The target is a bacterial HTH cro/C1-type domain-containing protein.

Target sequence: MDRGQRARLIRTTRTKLGLSQGEFANRFHVPVGTLRDWEQARATAPDFAIAYVRVIGQYPEMVAKAVA

Starting antibody Fv, with each chain numbered sequentially: VH: EVQLVESGAEVKKPGASVKVSCKASGYTFNDFMIHWVRQAPGQRLEWMGWIQPLLDLTKYSQKFQDRVTITRDTSASTAYMELSSLRSEDTAIYYCARNILVYDSDLGIYYNSGPGYWGQGTLVTVSS VL: QSALTQPASVSGSPGQSITISCTGTSSDLGDYNGVSWFQQHPGKAPKLMLYDDSKRPSGVSSRFSGSKSGNTASLTISGLQAEDEADYYCSSITDDGKVVFGGGTKLTVL

The predicted pose of the binder on its target:
């Protein structure tokens, strides 16, 4: 998964939940500047971030509670 | 089959509140958003907000955010929209609508494509 | 509340094709903002005709097609019929998760 596909995955997961970048960053404890860099493909999201985003997409309620 | 059935027509006086219900069936209620959209007579569609029932998350149009509250009762598969401080210009048909999820085969995940399945509409008339 | 820009009205004769445009900002109607189109007959709830720019729900005629280029989406109706006379609305999801509608287009079949 290249930088562009990683960016699309992150943005798609976030927007499916209806969250702005700030809301997503706050709820799931991702620095908002880092999230913006990932979504704009200015940096490559590392494998652990992609794994976290996939878990968020599948279990958003559970993850939000667990990291609250 | 996805169905959204709204509560019956309402007549209200200025300054009152109205609460419209939207009962969903034919799908897993928590898996999808419910939007509220209104339409005054002869006017355009106007988005008011949505609720994401799983997270109890709401988002509102800036125009309505001070007067609208959207809630849900997951055990009843029902969403509610309450509009307070009614004025005559709030006379409109109020629709609920469920979103569409679309599969992205390249990413292997679903994404939100906005309102797709509509309730029948609830006429709210505000008159003195 | 921002709105997508649509022409107020369009018209065509039976059998012709027509196109309705829908224009927004890049944050409202860009590469990542899928566009939906709704048909509304008088006194009826809106009906989804297209979603994700060009996808048709089951039961919607292939006479309805959609496209998007830049910040403009288009609905094309081919083989116009009298029952196509209705109001048409576009919508999209903004980058912050809200929904915007176009102002609507009245289609007249002459």
């Amino acid at each position: 998964m290249d930088r562009g596909q990683r960016a699309r995955l992150i943005r798609t997961t976030r927007t499916k939940l209806g969250l702005s970048q700030g809301e997503f960053a706050n709820r799931f404890h991702v620095p908002v500047g880092t999230l913006r860099d990932w979504e704009q493909a200015r940096a490559t999201a590392p494998d652990f971030a992609i794994a976290y985003v996939r878990v968020i997409g599948q279990y958003p309620e559970m993850v939000a509670k667990a990291v609250a | 089959e996805v169905q959204l059935v709204e509560s019956g027509a309402e007549v209200k006086k200025p300054g009152a509140s109205v609460k419209v219900s939207c009962k969903a069936s034919g799908y897993t209620f928590n898996d999808f958003m419910i939007h509220w959209v209104r339409q005054a007579p002869g006017q355009r569609l106007e988005w008011m907000g949505w609720i994401q029932p799983l997270l109890d998350l709401t988002k509102y149009s800036q125009k309505f955010q001070d007067r609208v509250t959207i809630t849900r009762d997951t055990s009843a598969s029902t969403a509610y929209m309450e509009l307070s401080s009614l004025r005559s210009e709030d006379t409109a048909i109020y629709y609920c609508a469920r979103n569409i999820l679309v599969y992205d085969s390249d990413l292997g995940i679903y994404y939100n494509s906005g309102p797709g399945y509509w309730g029948q509409g609830t006429l709210v008339t505000v008159s003195s | 509340q921002s709105a997508l820009t649509q022409p107020a009205s369009v018209s065509g004769s039976p059998g012709q094709s027509i196109t309705i445009s829908c224009t927004g900002t890049s944050s409202d109607l860009g590469d990542y903002n899928g566009v939906s189109w709704f048909q509304q007959h008088p006194g009826k709830a809106p009906k989804l005709m297209l979603y994700d720019d060009s996808k048709r729900p089951s039961g919607v005629s292939s006479r309805f097609s959609g496209s998007k280029s830049g910040n403009t989406a288009s609905l094309t109706i081919s083989g116009l019929q009298a029952e196509d006379e209705a109001d048409y609305y576009c919508s999209s999801i903004t980058d912050d998760g809200k929904v915007v509608f176009g102002g609507g287009t009245k289609l007249t079949v002459l």

All structures and binding effects here are inferred by computation, not observed in experiments.

What happens when heavy-chain Q52N is paired with light-chain Y32D? Gln52 only grazes target Leu17, while Tyr32 rests against target Arg11. The mutant is predicted to boost binding and becomes the best design so far. Asn52 hydrogen-bonds to the Leu17 backbone, Asp32 forms a salt bridge with Arg11, and heavy-chain Leu55 now reaches Leu17. Either new polar contact could account for the gain.

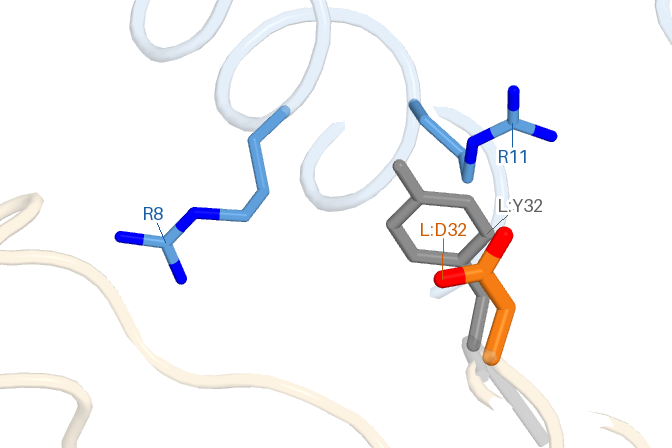
Light-chain Y32D beside target Arg8 and Arg11, with the old side chain gray, the new one orange and target residues blue. Throughout, dashed lines are the polar contacts of just the one model drawn; a bond that most other predictions lack is treated as absent in the text.

How does heavy-chain Y111I fare, given that the tyrosine only brushes target Thr12? It is predicted to diminish binding and is dropped. Isoleucine packs against Thr12, but heavy-chain Leu54 and Leu55 lose target Pro60 and Leu17, respectively. Closer packing here may unsettle the fit elsewhere.

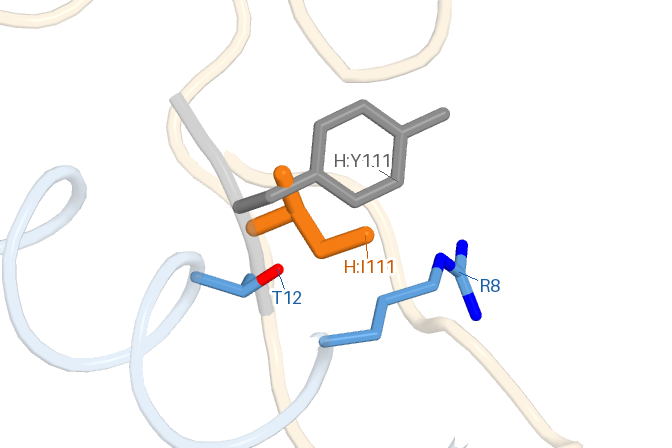
Heavy-chain Y111I near target Arg8 and Thr12.

Heavy-chain Leu54 lies against target Pro60 and Glu61, so what does L54H do? The mutation is predicted to diminish binding sharply, and leucine stays. Histidine hydrogen-bonds to Glu61 but gives up the packing, and heavy-chain Asn52 loses its backbone bond. A polar ring seems a poor substitute for leucine's nonpolar surface.

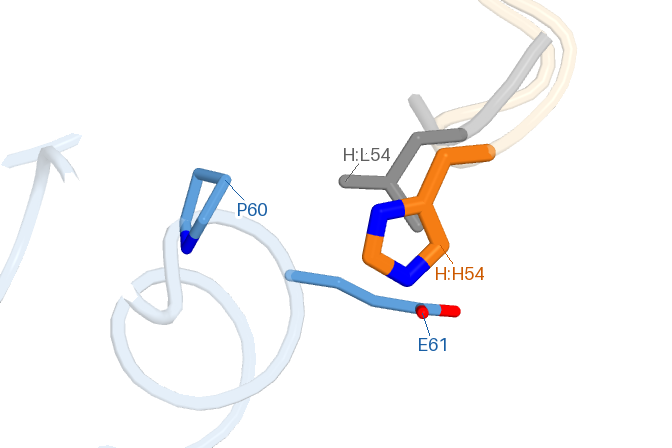
Heavy-chain L54H with target Pro60 and Glu61.

What about heavy-chain L55F/I109L? Leu55 touches target Leu17, Pro60 and Glu61, and Ile109 touches target Leu9 and Thr12. The pair is predicted to greatly diminish binding and is set aside. Leu109 keeps the same partners, but Phe55 trades Pro60 and Glu61 for target Arg27. Heavy-chain Lys59 also loses its hydrogen bond to the target's Gly18 backbone and its salt bridge with Glu23. Either mutation could be responsible.

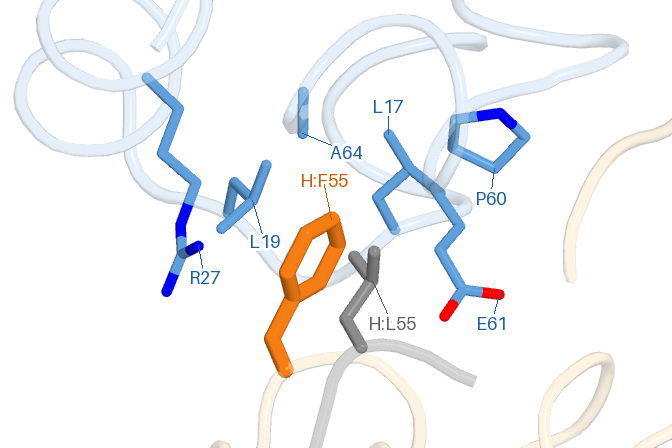
Heavy-chain L55F among target Leu17, Leu19, Arg27, Pro60 and Glu61.

What follows from heavy-chain M33Q, which replaces a methionine packed against target Leu17? Predicted binding is about the same, and the mutation is not adopted. Glutamine merely skims target Lys16 and Gly18, while heavy-chain Asn52 and Leu55 lose their hold on Leu17. The contacts do not explain why this costs so little.

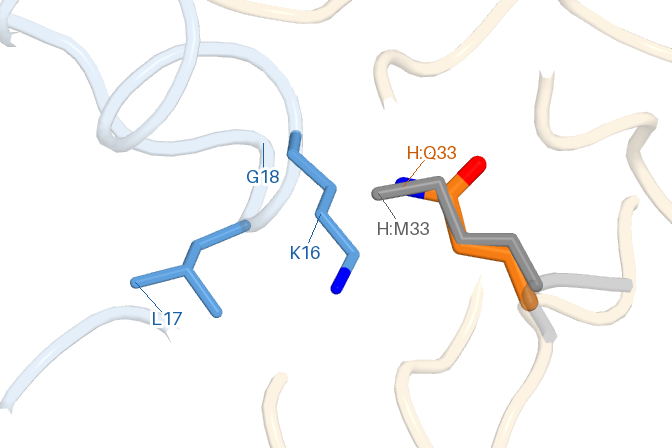
Heavy-chain M33Q beside target Lys16, Leu17 and Gly18.

Heavy-chain Leu101 leans on target Lys16, so how does L101P turn out? It is predicted to diminish binding severely and is discarded. No reliable bound arrangement emerges. Proline restricts the backbone and lacks an amide hydrogen, so it may distort the CDR-H3 loop.

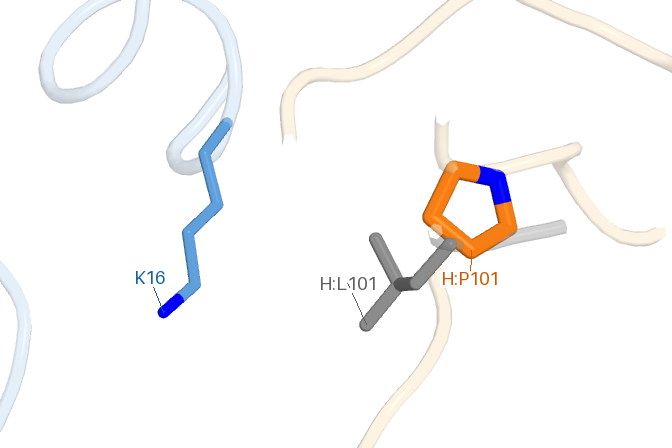
Heavy-chain L101P with target Lys16.

What do the aromatic rings of heavy-chain L57F/I109F bring? Leu57 contacts target Leu19, and Ile109 covers target Leu9 and Thr12. This mutant is predicted to diminish binding markedly, so neither mutation is kept. Both rings retain those partners and Phe57 adds target Glu23, but heavy-chain Leu55 slips off target Leu17. Extra bulk at either site may push neighbors out of place.

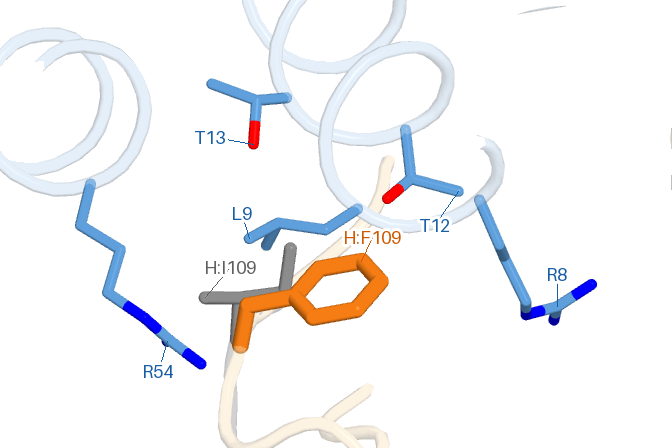
Heavy-chain I109F among target Arg8, Leu9, Thr12, Thr13 and Arg54.

And if the heavy-chain pairing is L55F/L57V? Leu55 starts against target Leu17, Pro60 and Glu61, and Leu57 against target Leu19. Binding is predicted to hold roughly steady, and both leucines stay. Phe55 packs against target Leu17, Leu19, Arg27 and Phe28, with a backbone hydrogen bond to Arg27, while Val57 makes only glancing contact. Heavy-chain Lys59 again loses its bonds, so that loss alone cannot explain L55F/I109L. Perhaps valine makes room for the ring, or I109L carries the earlier cost.

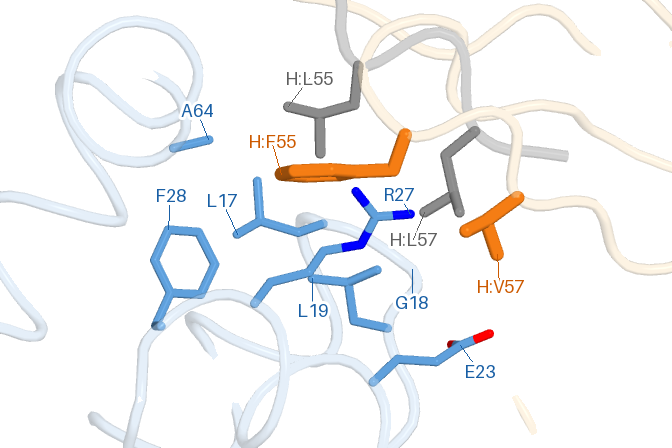
Heavy-chain L55F/L57V near target Leu17, Leu19, Glu23, Arg27 and Phe28.

How does heavy-chain L54F compare with the leucine on target Pro60 and Glu61? It is predicted to diminish binding steeply and is rejected. Phenylalanine touches the same residues, so the contacts offer no explanation. Together with L54H, the result suggests that this site prefers leucine's shape to a flat ring.

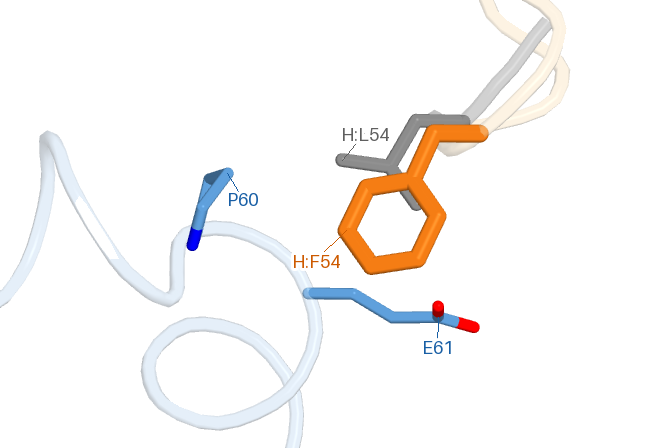
Heavy-chain L54F against target Pro60 and Glu61.

What if heavy-chain Y111A removes the ring that grazes target Thr12? This is predicted to boost binding, and the mutant becomes the best design so far. Alanine also scarcely reaches Thr12, so no new contact explains the gain. Given the isoleucine result, a small side chain may let the surrounding interface settle more easily.

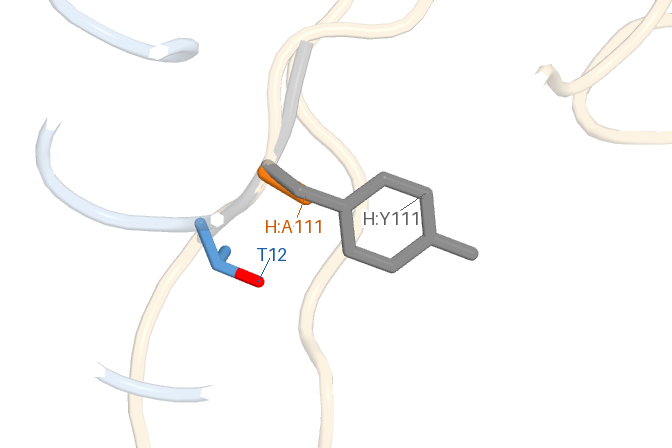
Heavy-chain Y111A beside target Thr12.

Where does heavy-chain M33I/N112R lead? Met33 packs against target Leu17, while Asn112 lightly touches target Thr15 and Lys16. The pair is predicted to boost binding, and both mutations carry forward. Ile33 only brushes Lys16, but Arg112 lies against Thr15 and Lys16. Arginine and lysine are both positive, so any benefit there probably comes from packing their long side chains. Neither mutation is tested alone.

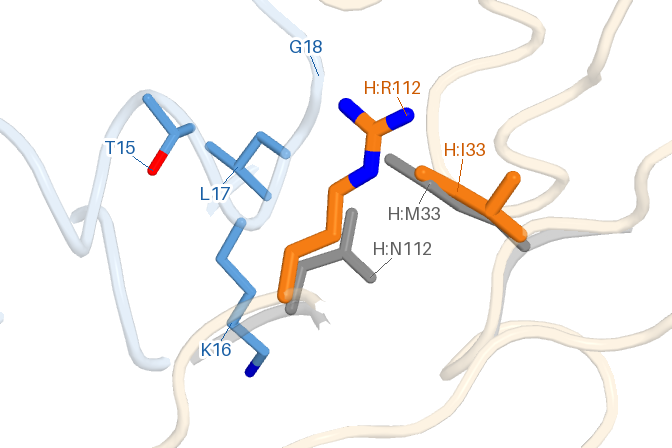
Heavy-chain M33I/N112R with target Thr15, Lys16, Leu17 and Gly18.

What comes of heavy-chain N52D/R112F? Asn52 bonds to the backbone of target Leu17, and Arg112 rests on target Thr15 and Lys16. The mutant is predicted to diminish binding drastically and is dropped. Its placement on the target is too uncertain to assign contacts. Charged aspartate cannot donate a hydrogen bond as asparagine does, and phenylalanine lacks arginine's flexibility, so either could matter.

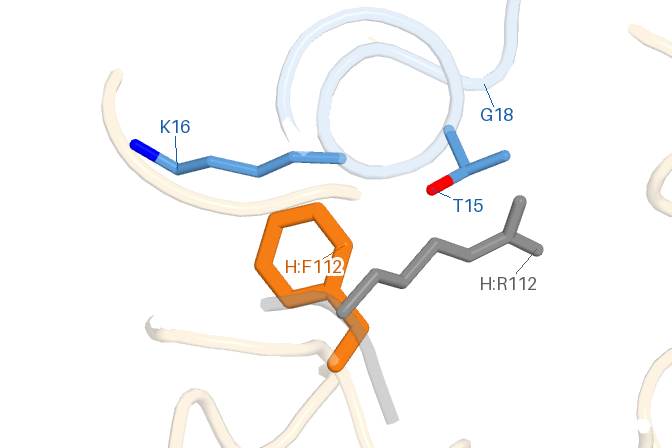
Heavy-chain R112F laid onto the earlier design's pose, near target Thr15, Lys16 and Gly18.

How about heavy-chain L107F/R112A, with Leu107 on target Arg8 and Leu9, and Arg112 on target Thr15 and Lys16? It is predicted to greatly diminish binding and is not kept. Phe107 adds target Met1 and Gln5 and a backbone hydrogen bond to target Arg54. However, Ala112 loses Thr15 and heavy-chain Leu55 loses target Pro60, which may outweigh the additions.

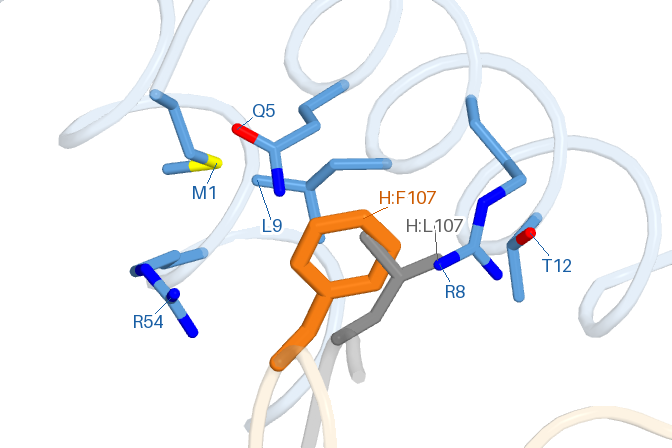
Heavy-chain L107F among target Met1, Gln5, Arg8, Leu9 and Arg54.

What is the effect of heavy-chain L101I/R112G? Both old residues touch target Lys16, and Arg112 also covers target Thr15. The mutations are predicted to diminish binding, so both are left behind. Ile101 keeps Lys16 and heavy-chain Tyr110 gains it, but Gly112 hardly reaches the target. Lost arginine packing is a plausible cause, though isoleucine's different branching may contribute.

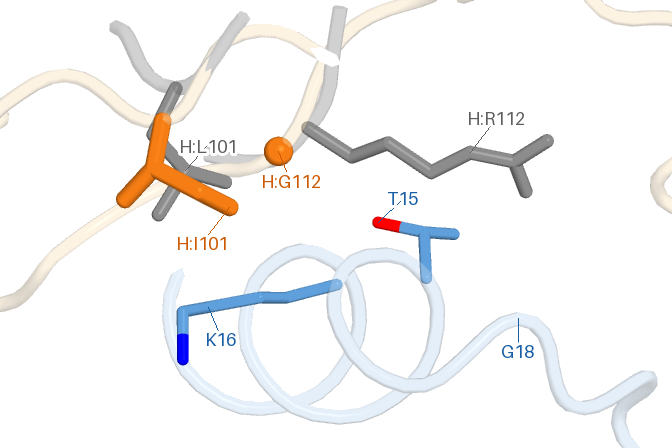
Heavy-chain L101I/R112G beside target Thr15, Lys16 and Gly18.

Heavy-chain Leu107 sits on target Arg8 and Leu9, so what does the negative charge of L107D do? It is predicted to diminish binding sharply, and leucine remains. Asp107 forms a salt bridge with Arg8, but heavy-chain Asp104 loses its own, and heavy-chain Arg112 leaves target Thr15 and Lys16. The mutant apparently sacrifices nonpolar packing just to exchange salt bridges.

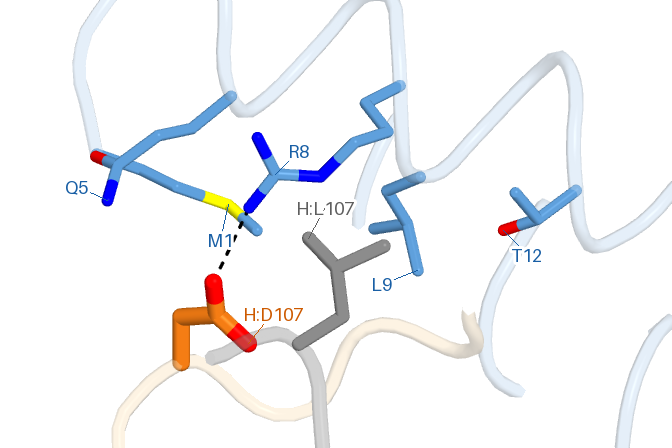
Heavy-chain L107D near target Met1, Gln5, Arg8, Leu9 and Thr12.

What happens when heavy-chain N52M replaces the asparagine bonded to the target's Leu17 backbone? The change is predicted to diminish binding severely and is discarded. Methionine packs against Leu17, but its side chain cannot donate a hydrogen bond. Along with the glutamine and aspartate designs, this points to a need for a short, well-placed donor.

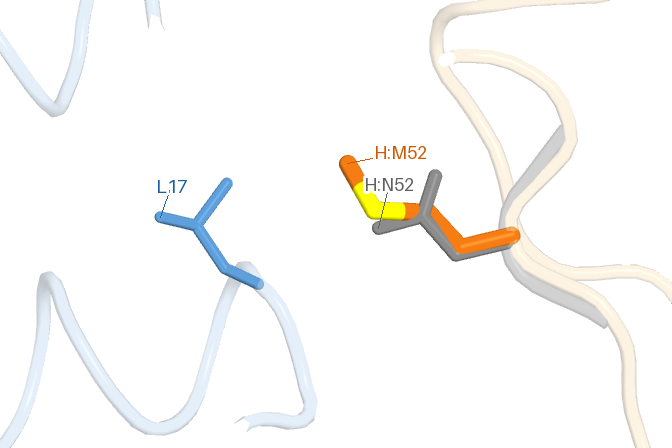
Heavy-chain N52M with target Leu17.

How does moving a charge through heavy-chain D106N/I109E play out? Asp106 grazes target Arg8, and Ile109 packs against target Leu9 and Thr12. The mutant is predicted to diminish binding steeply and is set aside. Asn106 has no stable contact, Glu109 forms a salt bridge with Arg8, and the antibody shifts, taking heavy-chain Leu55 off target Leu17, Pro60 and Glu61. The new charge pair may pull the binder out of position, although the mutations' effects cannot be separated.

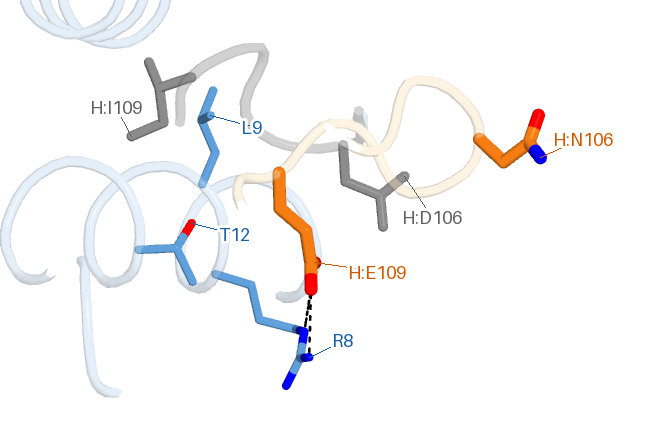
Heavy-chain D106N/I109E near target Arg8, Leu9 and Thr12, with the old binder laid onto the new pose.

The best design overall carries heavy-chain M33I/Q52N/Y111A/N112R and light-chain Y32D, which together are predicted to greatly boost binding over the start, with a confidently modelled interface.

Final sequence: VH: EVQLVESGAEVKKPGASVKVSCKASGYTFNDFIIHWVRQAPGQRLEWMGWINPLLDLTKYSQKFQDRVTITRDTSASTAYMELSSLRSEDTAIYYCARNILVYDSDLGIYARSGPGYWGQGTLVTVSS VL: QSALTQPASVSGSPGQSITISCTGTSSDLGDDNGVSWFQQHPGKAPKLMLYDDSKRPSGVSSRFSGSKSGNTASLTISGLQAEDEADYYCSSITDDGKVVFGGGTKLTVL

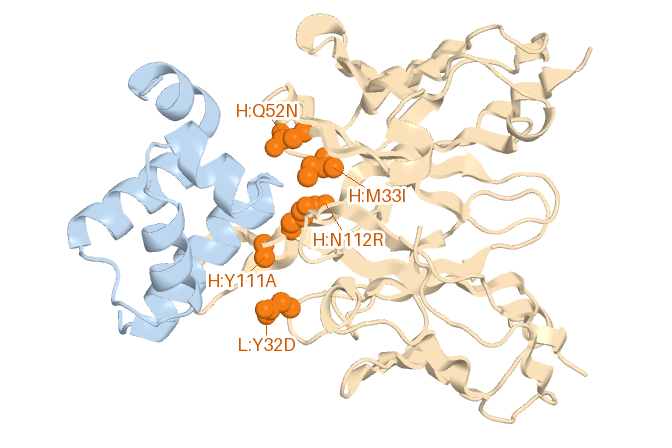
The whole final complex, with the target pale blue, the binder pale orange and side chains that differ from the start as orange spheres.

Against this target, the predictions favor aliphatic packing supported by precisely placed polar groups. In heavy-chain CDR-H2, that means Leu54 and Leu55 on target Pro60 and Glu61, and Trp50 and Leu57 along the target's Gly18 and Leu19 loop. Alongside them, the short amide of Asn52 bonds to the target's Leu17 backbone, and positive Lys59 pairs with target Glu23.

In heavy-chain CDR-H3, they favor acidic Asp104 at target Arg8, nonpolar Leu107 and Ile109 around target Leu9, Leu101 and the long Arg112 against target Lys16, and a small residue at position 111. Heavy-chain position 33 appears tolerant. Light-chain Asp32 is retained, though its salt bridge is not among the final design's main contacts.

The predictions argue against rings at heavy-chain position 54, proline at 101, loss of the donor at 52 and an acid at 107. Less certainly, because those mutations come in pairs, they also discourage replacing heavy-chain Ile109 or Arg112. Above all, they favor preserving the fit of both loops over gaining a contact in one at the other's expense.